The target is a DUF3489 domain-containing protein, possibly just one domain of it.

Target sequence: MPPRNPTQDELLALLDKLPCGGTAQELVTGLACSGTKLKQLLVPLIVAGEVFSEPIRHPATGKPTNVFKRKRND

Starting antibody Fv, numbered sequentially along each chain: VH: EVQLVQSGAEVKKPGASVKVSCKASGYNVLNYDLSWVRQAPGQRLEWMGYIDWADGTTKYNEKFTGRVTITRDTSASTAYMELSSLRSEDTAVYYCARSNNYDYLLYRGSFEYWGQGTLVTVSS VL: DIQMTQSPSSLSASVGDRVTITCRASQDISNDLNWYQQKPGKAPKLLLYYAKYLESGVPSRFSGSGSGTDYTLTISSLQPEDFATYFCQQDDNNTATFGGGTKVEIK

In silico complex, binder last:
């Protein structure tokens, strides 16, 4: 399958479905894109304060990783 | 606040070993890897390796494989770097530094927090 | 292994000058590049990450640009506290590779 070229809006829509956030692996799987493409979409959103990251121990591997969450305006 | 506090300066003879400690505070060490980086006088920074606090997994720069051992005591929030078979070329300031992100896809190697440095002098 | 080449190795400048430092990677690194400032006897301080984004607390006179193999750090108006050595660093899963540094000296 050729890689998709998802947009920032598609990434934000995916994060809206993930109230506990998503790991980088979960996001590349959900967007069907490369890790490089995910980084290109995520970094500007994190800098803008629309997405934030939270360190966790990955439930399956036990290794440290990040979950990415969309900022909520409640 | 995040702090990395290292052990004091050391003077060693060629052929000896040195063990530098780095005590971490102000964050959960289990969520970030810790790296060791050195700088010889007037030279560039040189990454030596990292350790995962939880299971002790390490990765070393091939230049130092066989001479460097990185360990940790998670209950004391203290990591150690031991360099063996010292040569005069190993004279340097040794730093511990926290990797900002542990994620094979994102932000693996930026170092926002550094220890104060430990001068190791190797001379006859 | 990726090699990082910085230029110039040193430069002399006055307060208020625009300073440009370049860093070249031996292969495409897709903006996985960080910039550090280091003063004598001190640990490096992270300035920029992912080629162009400012670390928290870093003044806006610092900026980064570039893509592929060629990256640039710019100081738009040099201040007295900016006389230091600047390093680029390639950000890799397996290793971190630092440039040779650029010493910015008072003219």
């Amino acid at each position: 399958m050729p890689p998709r070229n998802p947009t920032q809006d598609e990434l934000l829509a995916l994060l809206d479905k993930l109230p506990c956030g998503g790991t980088a692996q979960e996001l590349v799987t959900g967007l069907a894109c490369s890790g490089t493409k995910l980084k290109q979409l995520l970094v500007p959103l994190i800098v803008a304060g629309e997405v934030f990251s939270e360190p966790i121990r990955h439930p399956a591997t036990g290794k440290p990783t990040n979950v990415f969450k969309r900022k909520r305006n409640d | 606040e995040v702090q990395l506090v290292q052990s004091g300066a050391e003077v060693k003879k060629p052929g000896a070993s040195v063990k530098v400690s780095c005590k971490a505070s102000g964050y959960n060490v289990l969520n970030y890897d810790l790296s060791w980086v050195r700088q010889a006088p007037g030279q560039r920074l040189e990454w030596m390796g990292y350790i995962d606090w939880a299971d002790g997994t390490t990765k070393y720069n091939e230049k130092f494989t066989g001479r460097v051992t990185i360990t940790r005591d998670t209950s004391a929030s203290t990591a150690y770097m031991e360099l063996s078979s010292l040569r005069s070329e190993d004279t340097a300031v040794y730093y511990c530094a926290r990797s900002n992100n542990y994620d094979y896809l994102l932000y693996r190697g930026s170092f926002e927090y550094w220890g104060q440095g430990t001068l190791v002098t190797v001379s006859s | 292994d990726i090699q990082m080449t910085q230029s110039p190795s040193s430069l002399s400048a006055s307060v208020g000058d625009r300073v440009t430092i370049t860093c070249r990677a031996s292969q495409d690194i897709s903006n996985d590049l960080n910039w550090y400032q280091q003063k004598p006897g001190k640990a490096p301080k992270l300035l920029l990450y992912y080629a162009k984004y400012l670390e928290s607390g870093v003044p806006s006179r610092f900026s980064g640009s570039g893509s592929g193999t060629d990256y640039t750090l710019t100081i738009s108006s040099l201040q007295p506290e900016d006389f230091a050595t600047y390093f680029c660093q390639q950000d890799d899963n397996n290793t971190a590779t630092f440039g040779g540094g650029t010493k910015v000296e008072i003219k």

All structures and binding outcomes here are computed predictions, with no affinity measurements behind them.

## Design 1: light Y50A

Light Tyr50, in CDR-L2, lies against target Lys39 and Val43. With alanine there, predicted binding is reduced, and the model cannot place the antibody with confidence. A methyl group probably cannot replace the ring's cover over the valine and the lysine's hydrocarbon stem. The starting sequence remains the baseline, the best design so far.

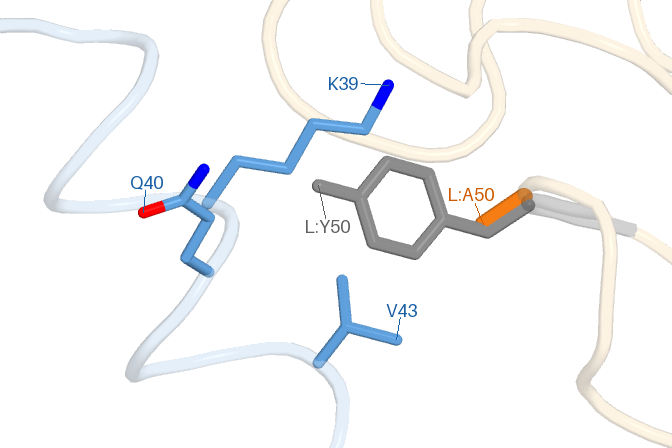
Light Y50A near target Lys39, Gln40 and Val43, with the old side chain gray, the new one orange and target residues blue. Dashes in these pictures mark polar contacts in a single prediction; a bond that most other predictions lack is treated as absent in the text.

## Design 2: heavy D33Y

Heavy Asp33, in CDR-H1, only grazes target Pro64. Changing it to tyrosine improves predicted binding, and this becomes the baseline. Tyr33 now rests against Pro64. Aromatic rings pair well with proline, so the gain likely comes from giving a nonpolar surface a better partner than a carboxylate.

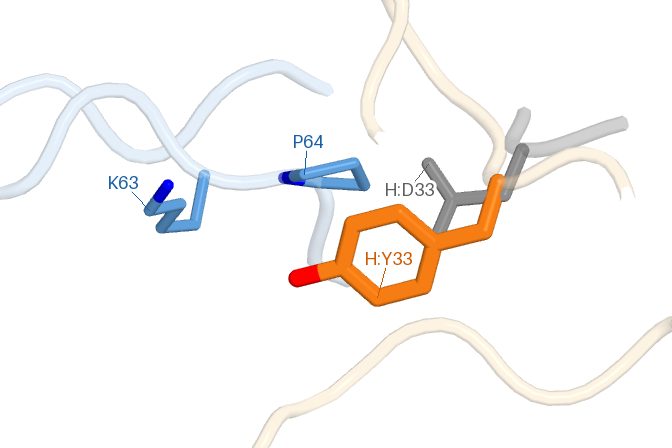
Heavy D33Y with target Lys63 and Pro64.

## Design 3: heavy L30Y

Heavy Leu30, in CDR-H1, hydrogen bonds to target Arg57 through its backbone. Predicted binding is essentially unchanged with tyrosine, so leucine stays. Tyr30 makes the same bond, and a main-chain contact presumably cares little which of these side chains is attached.

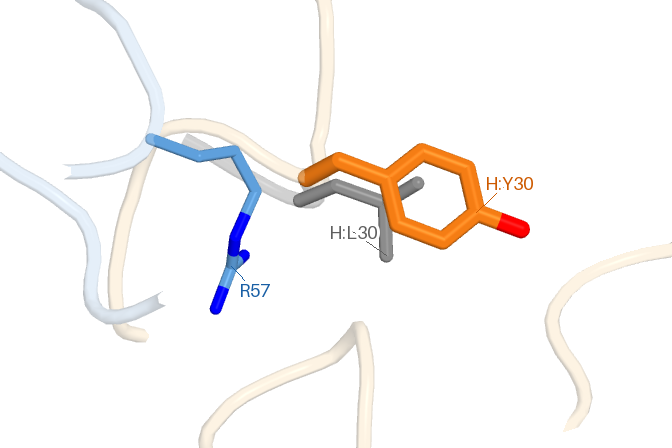
Heavy L30Y beside target Arg57.

## Design 4: light D92R

Light Asp92, in CDR-L3, has no consistent contact with the target. The arginine version is predicted to bind much better and takes over as the baseline. Arg92 hydrogen bonds to target Thr36. Its long side chain, tipped with hydrogen bond donors, apparently spans a gap that aspartate cannot, though the change in charge may also contribute.

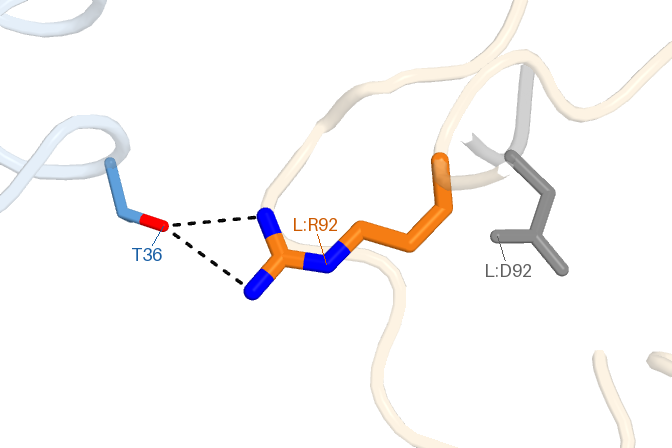
Light D92R and target Thr36.

## Design 5: light D32E

Light Asp32, in CDR-L1, forms a salt bridge with target Lys39. Lengthening it to glutamate weakens the modelled interaction, and the substitution is dropped. Glu32 keeps the bridge and even adds packing against the lysine, so the contacts don't explain the loss. Possibly the shorter, less flexible aspartate already holds the charge at the ideal distance.

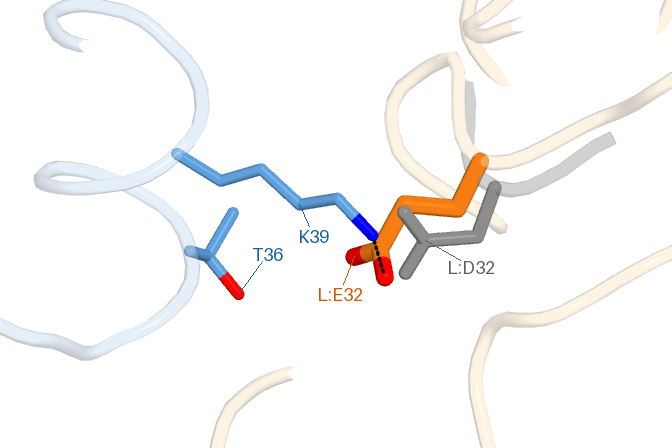
Light D32E with target Thr36 and Lys39.

## Design 6: light D32Y/D91L

Both aspartates face target Lys39: light Asp32 makes the salt bridge, while light Asp91, in CDR-L3, just brushes it. With tyrosine and leucine in their places, predicted binding is far weaker, and neither is kept. No reliable binding mode emerges. Removing two negative charges beside a lysine is a plausible cause, but this design alone cannot divide the blame.

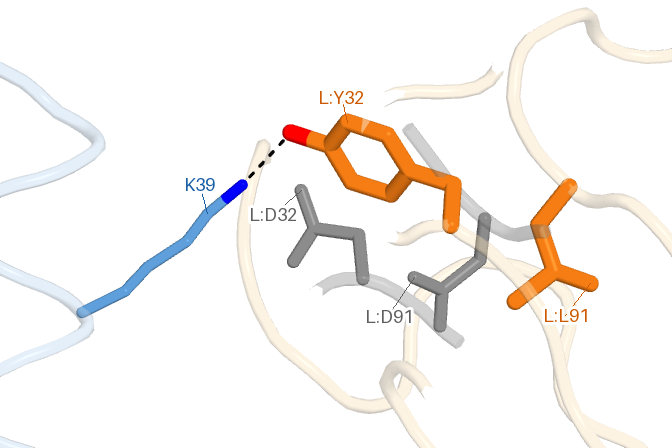
Light D32Y/D91L around target Lys39.

## Design 7: light Y49L

Light Tyr49 is a framework residue in marginal contact with target Val47. The leucine variant is predicted to bind worse, so the baseline holds. Leu49 skims target Val43 instead, and heavy Asn101 gains a backbone hydrogen bond to target Asn66. Neither change accounts for the decline. The tyrosine may help support its neighbor, light Tyr50.

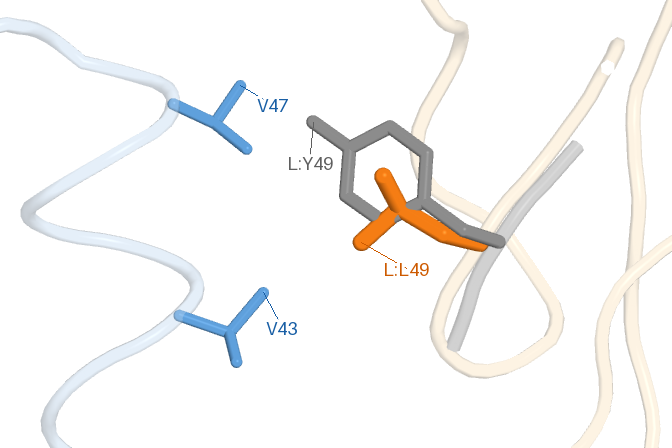
Light Y49L near target Val43 and Val47.

## Design 8: light D91L

This time light Asp91, with its faint contact to target Lys39, is replaced alone. Predicted binding is reduced, and aspartate stays. Leu91 finds no lasting partner, although the backbone bond from heavy Asn101 to target Asn66 appears again. Asp91 may attract the lysine without a close contact. The loss is smaller than in design 6, suggesting that D32Y did additional harm there.

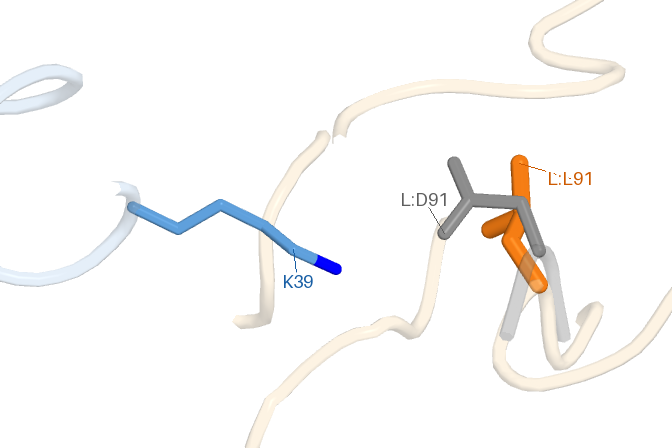
Light D91L beside target Lys39.

## Design 9: heavy N31T/Y32L

In CDR-H1, heavy Asn31 hydrogen bonds to the backbone of target Pro55 and sits against Pro55 and Ile56. Heavy Tyr32 also leans on Pro55. With threonine and leucine, the modelled interaction gets much weaker, and the pair is discarded. Thr31 has no persistent contact, and Leu32 only grazes target Pro64. The loop seems to lose its hold on this strand, though either substitution could be responsible.

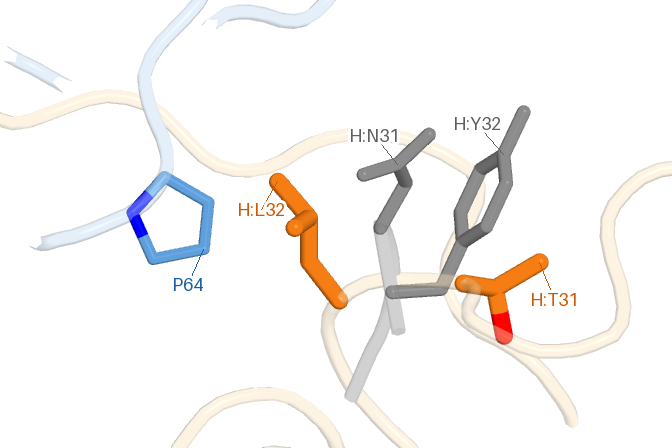
Heavy N31T/Y32L near target Pro64, with the old binder laid onto the new pose.

## Design 10: heavy Y33D

Heavy Tyr33, which rests on target Pro64, goes back to aspartate, now with light Arg92 present. Predicted binding falls sharply, so tyrosine is retained. Asp33 hardly reaches the proline, and heavy Asn31 loses both its bond to the target Pro55 backbone and its contact with Ile56. The ring therefore seems to help seat the surrounding loop as well as cover Pro64.

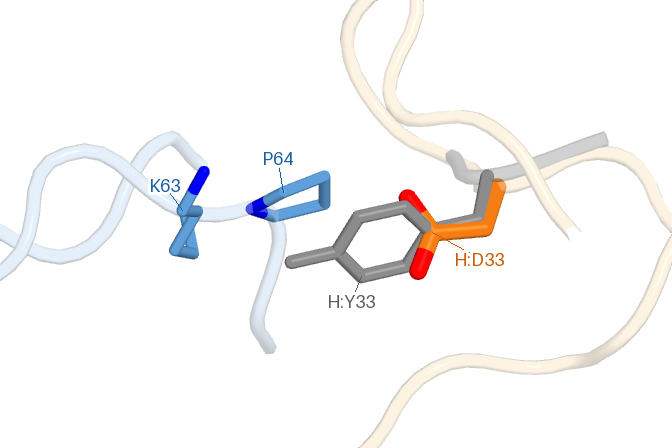
Heavy Y33D with target Lys63 and Pro64.

## Design 11: heavy N31L/A54G

Heavy Asn31 touches target Pro55 and Ile56 and bonds to the Pro55 backbone, while heavy Ala54, in CDR-H2, lightly contacts target Arg57. With leucine and glycine, predicted binding is stronger, and both enter the baseline. Leu31 gives up the hydrogen bond but keeps the packing, and Gly54 still only brushes Arg57. Leucine may suit the two nonpolar residues better, or glycine may ease the CDR-H2 turn. The pair doesn't tell us which matters.

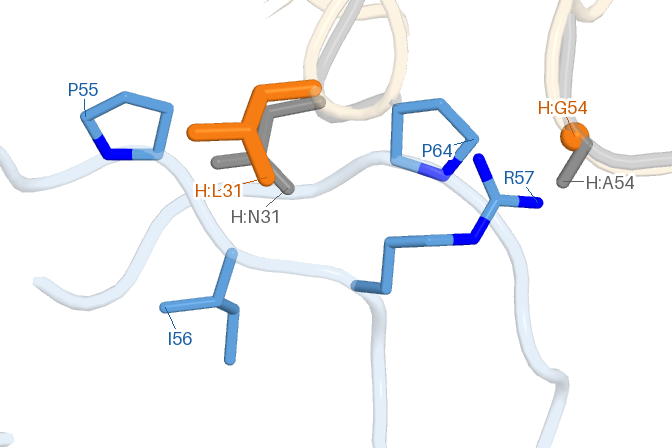
Heavy N31L/A54G with target Pro55, Ile56, Arg57 and Pro64.

## Design 12: heavy Y102L

Heavy Tyr102, in CDR-H3, makes only slight contact with target Pro64 and Thr65. Leucine leaves predicted binding about level and is not adopted. Leu102 grazes target Ile46, Ser53 and Asn66. Light Asp91 gains a salt bridge to target Lys39, while heavy Asp103, Leu105 and Leu106 lose contacts with target Thr65, Val28 and Ala24, respectively. These shifts may roughly cancel.

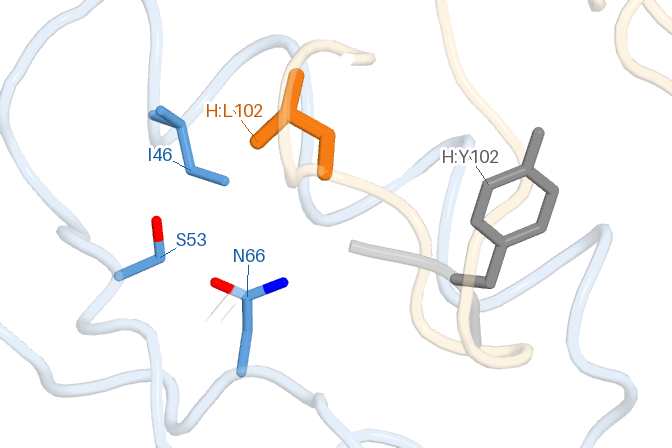
Heavy Y102L near target Ile46, Ser53 and Asn66, with the old binder laid onto the new pose.

## Design 13: heavy Y102L/L105G

Here the replacement of loosely engaged heavy Tyr102 is combined with glycine at heavy Leu105, which sits against target Ala24, Gln25 and Val28. There is little change in predicted binding, and the baseline stands. Neither new residue holds a contact, and heavy Leu106 comes away from target Phe68. The contacts don't explain this tolerance, but Leu105 appears dispensable, at least alongside Y102L.

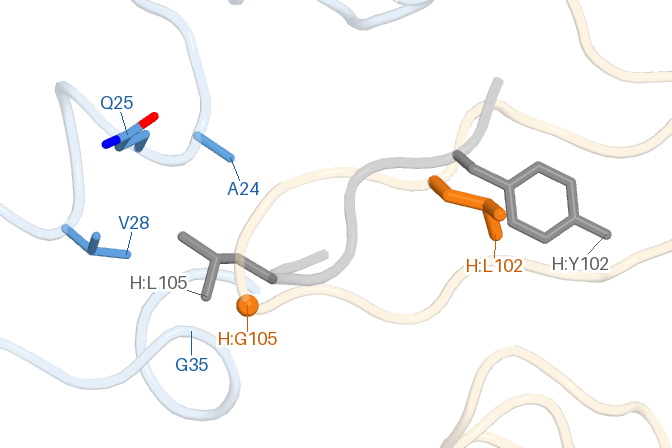
Heavy Y102L/L105G with target Ala24, Gln25, Val28 and Gly35.

## Design 14: heavy L31N/light R92D

Two positions return to their starting residues: heavy Leu31, which lies on target Pro55 and Ile56, and light Arg92, which bonds to target Thr36. This design is predicted to bind much worse, so both reversions are dropped. Asn31 keeps the packing and recovers its bond to the Pro55 backbone, but Asp92 loses touch with the target. Design 4 makes the missing arginine the likelier cause, without ruling out a share for position 31.

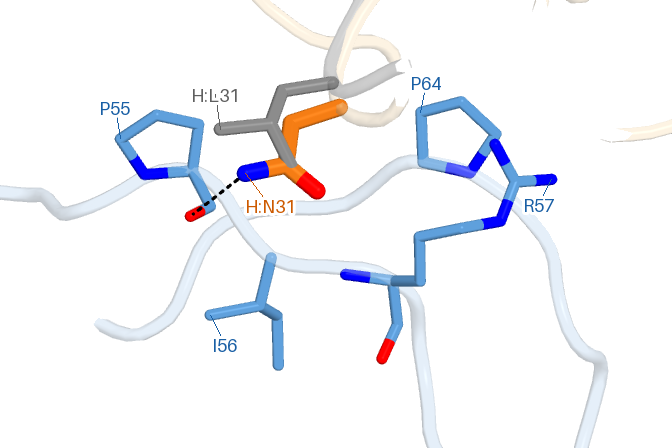
Heavy L31N with target Pro55, Ile56, Arg57 and Pro64.

## Design 15: heavy G54S

Heavy Gly54 is in glancing contact with target Arg57. Serine makes the modelled interaction weaker, and glycine stays. Ser54 does hydrogen bond to Arg57, but heavy Thr57 loses its bond to target Lys63. The added side chain may nudge CDR-H2 out of position, so that the new bond costs more than it brings.

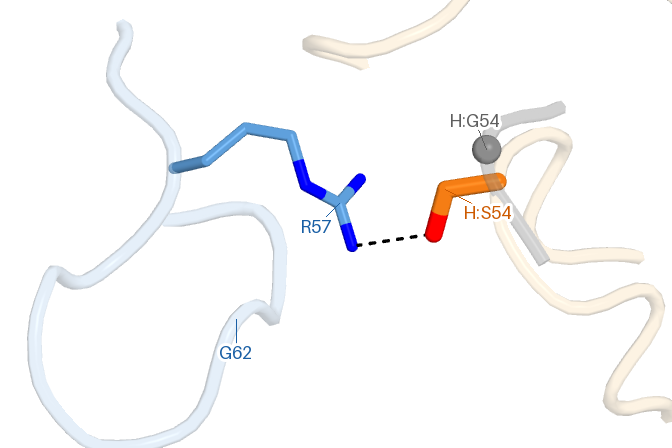
Heavy G54S near target Arg57 and Gly62.

## Design 16: heavy N101D/light N31K

Heavy Asn101, in CDR-H3, sits against target Pro64, whereas light Asn31, in CDR-L1, has no regular target contact. Introducing aspartate and lysine greatly reduces predicted binding, and neither is carried forward. The model finds no dependable placement, so any explanation is tentative. A carboxylate may be unwelcome against the proline, or the added lysine may repel target Lys39.

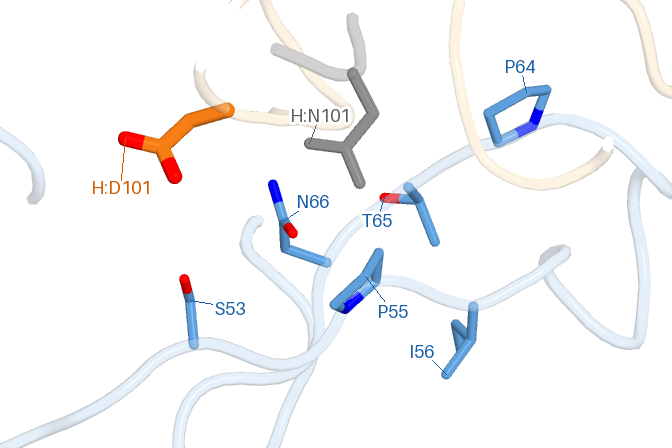
Heavy N101D, laid onto the earlier design's pose, with target Ser53, Pro55, Ile56, Pro64, Thr65 and Asn66.

## Design 17: heavy D52N/N101G

Heavy Asp52, in CDR-H2, forms salt bridges with target Arg57 and Lys63 and, like heavy Asn101, contacts Pro64. With asparagine and glycine, predicted binding is much weaker, and the baseline is kept. Asn52 only skims target Arg57, Gly62, Lys63 and Pro64, and Gly101 just reaches Asn66. Heavy Asp55 and Thr57 both let go of Lys63.

New packing by light Asp32 on target Lys39 and light Tyr49 on target Val47 does not compensate. Neutralizing position 52 probably unravels the charge network, though the glycine may contribute too.

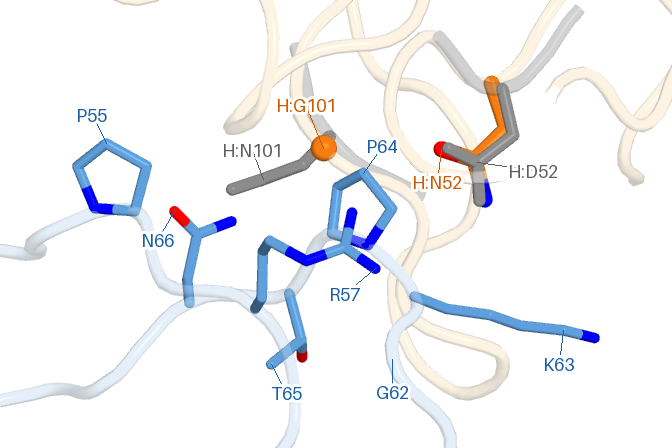
Heavy D52N/N101G with target Pro55, Arg57 and Gly62 through Asn66.

## Design 18: heavy D52P/D55R

Heavy Asp52 pairs with target Arg57 and Lys63, and heavy Asp55 makes a second salt bridge to Lys63. Switching them to proline and arginine weakens the modelled interaction severely, so neither is kept. Pro52 retains only the packing on target Pro64. Arg55 lies against target Gly62, with its positive charge close to that of Arg57.

Heavy Leu30, Thr57 and Leu105 also lose contacts with target Arg57, Lys63 and Ala24, respectively. Trading attraction for repulsion is the likely problem, and proline may additionally distort the loop.

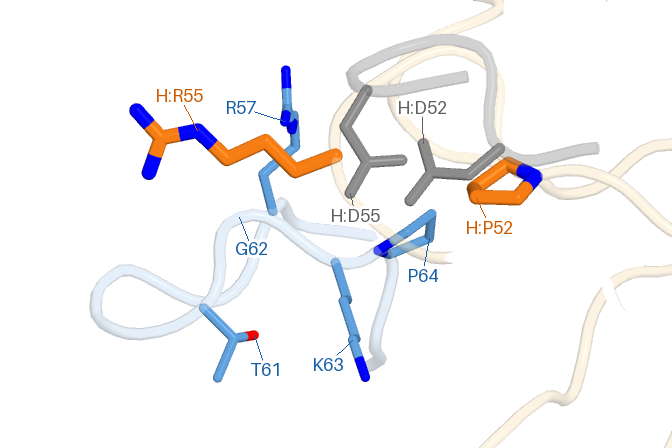
Heavy D52P/D55R with target Arg57, Thr61, Gly62, Lys63 and Pro64.

## The best design and what the target wants

The best overall is design 11, which carries heavy N31L/D33Y/A54G and light D92R. It is predicted to bind far better than the starting antibody, with a confidently modelled interface.

Its sequence: VH: EVQLVQSGAEVKKPGASVKVSCKASGYNVLLYYLSWVRQAPGQRLEWMGYIDWGDGTTKYNEKFTGRVTITRDTSASTAYMELSSLRSEDTAVYYCARSNNYDYLLYRGSFEYWGQGTLVTVSS VL: DIQMTQSPSSLSASVGDRVTITCRASQDISNDLNWYQQKPGKAPKLLLYYAKYLESGVPSRFSGSGSGTDYTLTISSLQPEDFATYFCQQDRNNTATFGGGTKVEIK

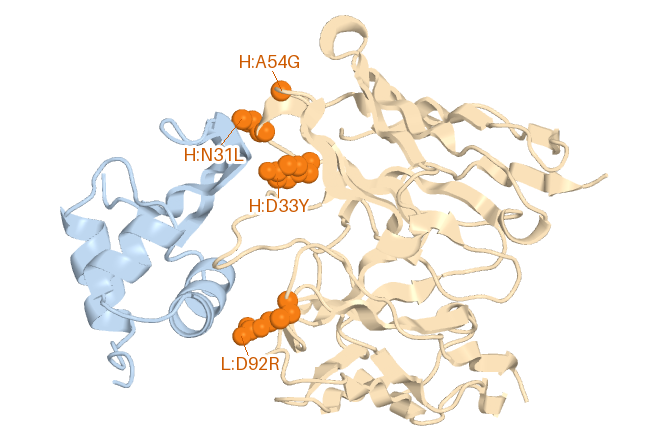
The whole final complex, with the target pale blue, the binder pale orange and side chains that differ from the start as orange spheres.

On the target's strands, the predictions favor negative charge facing Arg57 and Lys63, supplied by heavy Asp52 and Asp55 and supported by a hydrogen bond from heavy Thr57. Beside that, they favor nonpolar cover: heavy Tyr33 on target Pro64, and heavy Leu31 and Tyr32 around Pro55 and Ile56. Heavy Asn101 also contacts Pro64, and both designs replacing it fared badly, though each had a second substitution. At heavy position 54, glycine is preferred to serine.

On the helical side, the predictions favor short acidic residues at light 32 and 91 near target Lys39, and arginine at light 92 to reach Thr36. Tyrosine suits light 49 and 50, near target Val43 and Val47. Light Tyr53 covers those valines too, and heavy Asp103, Tyr104 and Leu106 make further contacts, but none of these four was varied. Heavy 30, 102 and 105 tolerated the substitutions tried.

The changes to avoid, according to the predictions, are stripping acids from around the target's basic residues, placing positive charge next to target Arg57, and shrinking the tyrosines at heavy 33 or light 49 and 50. An extra contact is not enough by itself: light Glu32 and heavy Ser54 each add one, and both are predicted to bind worse.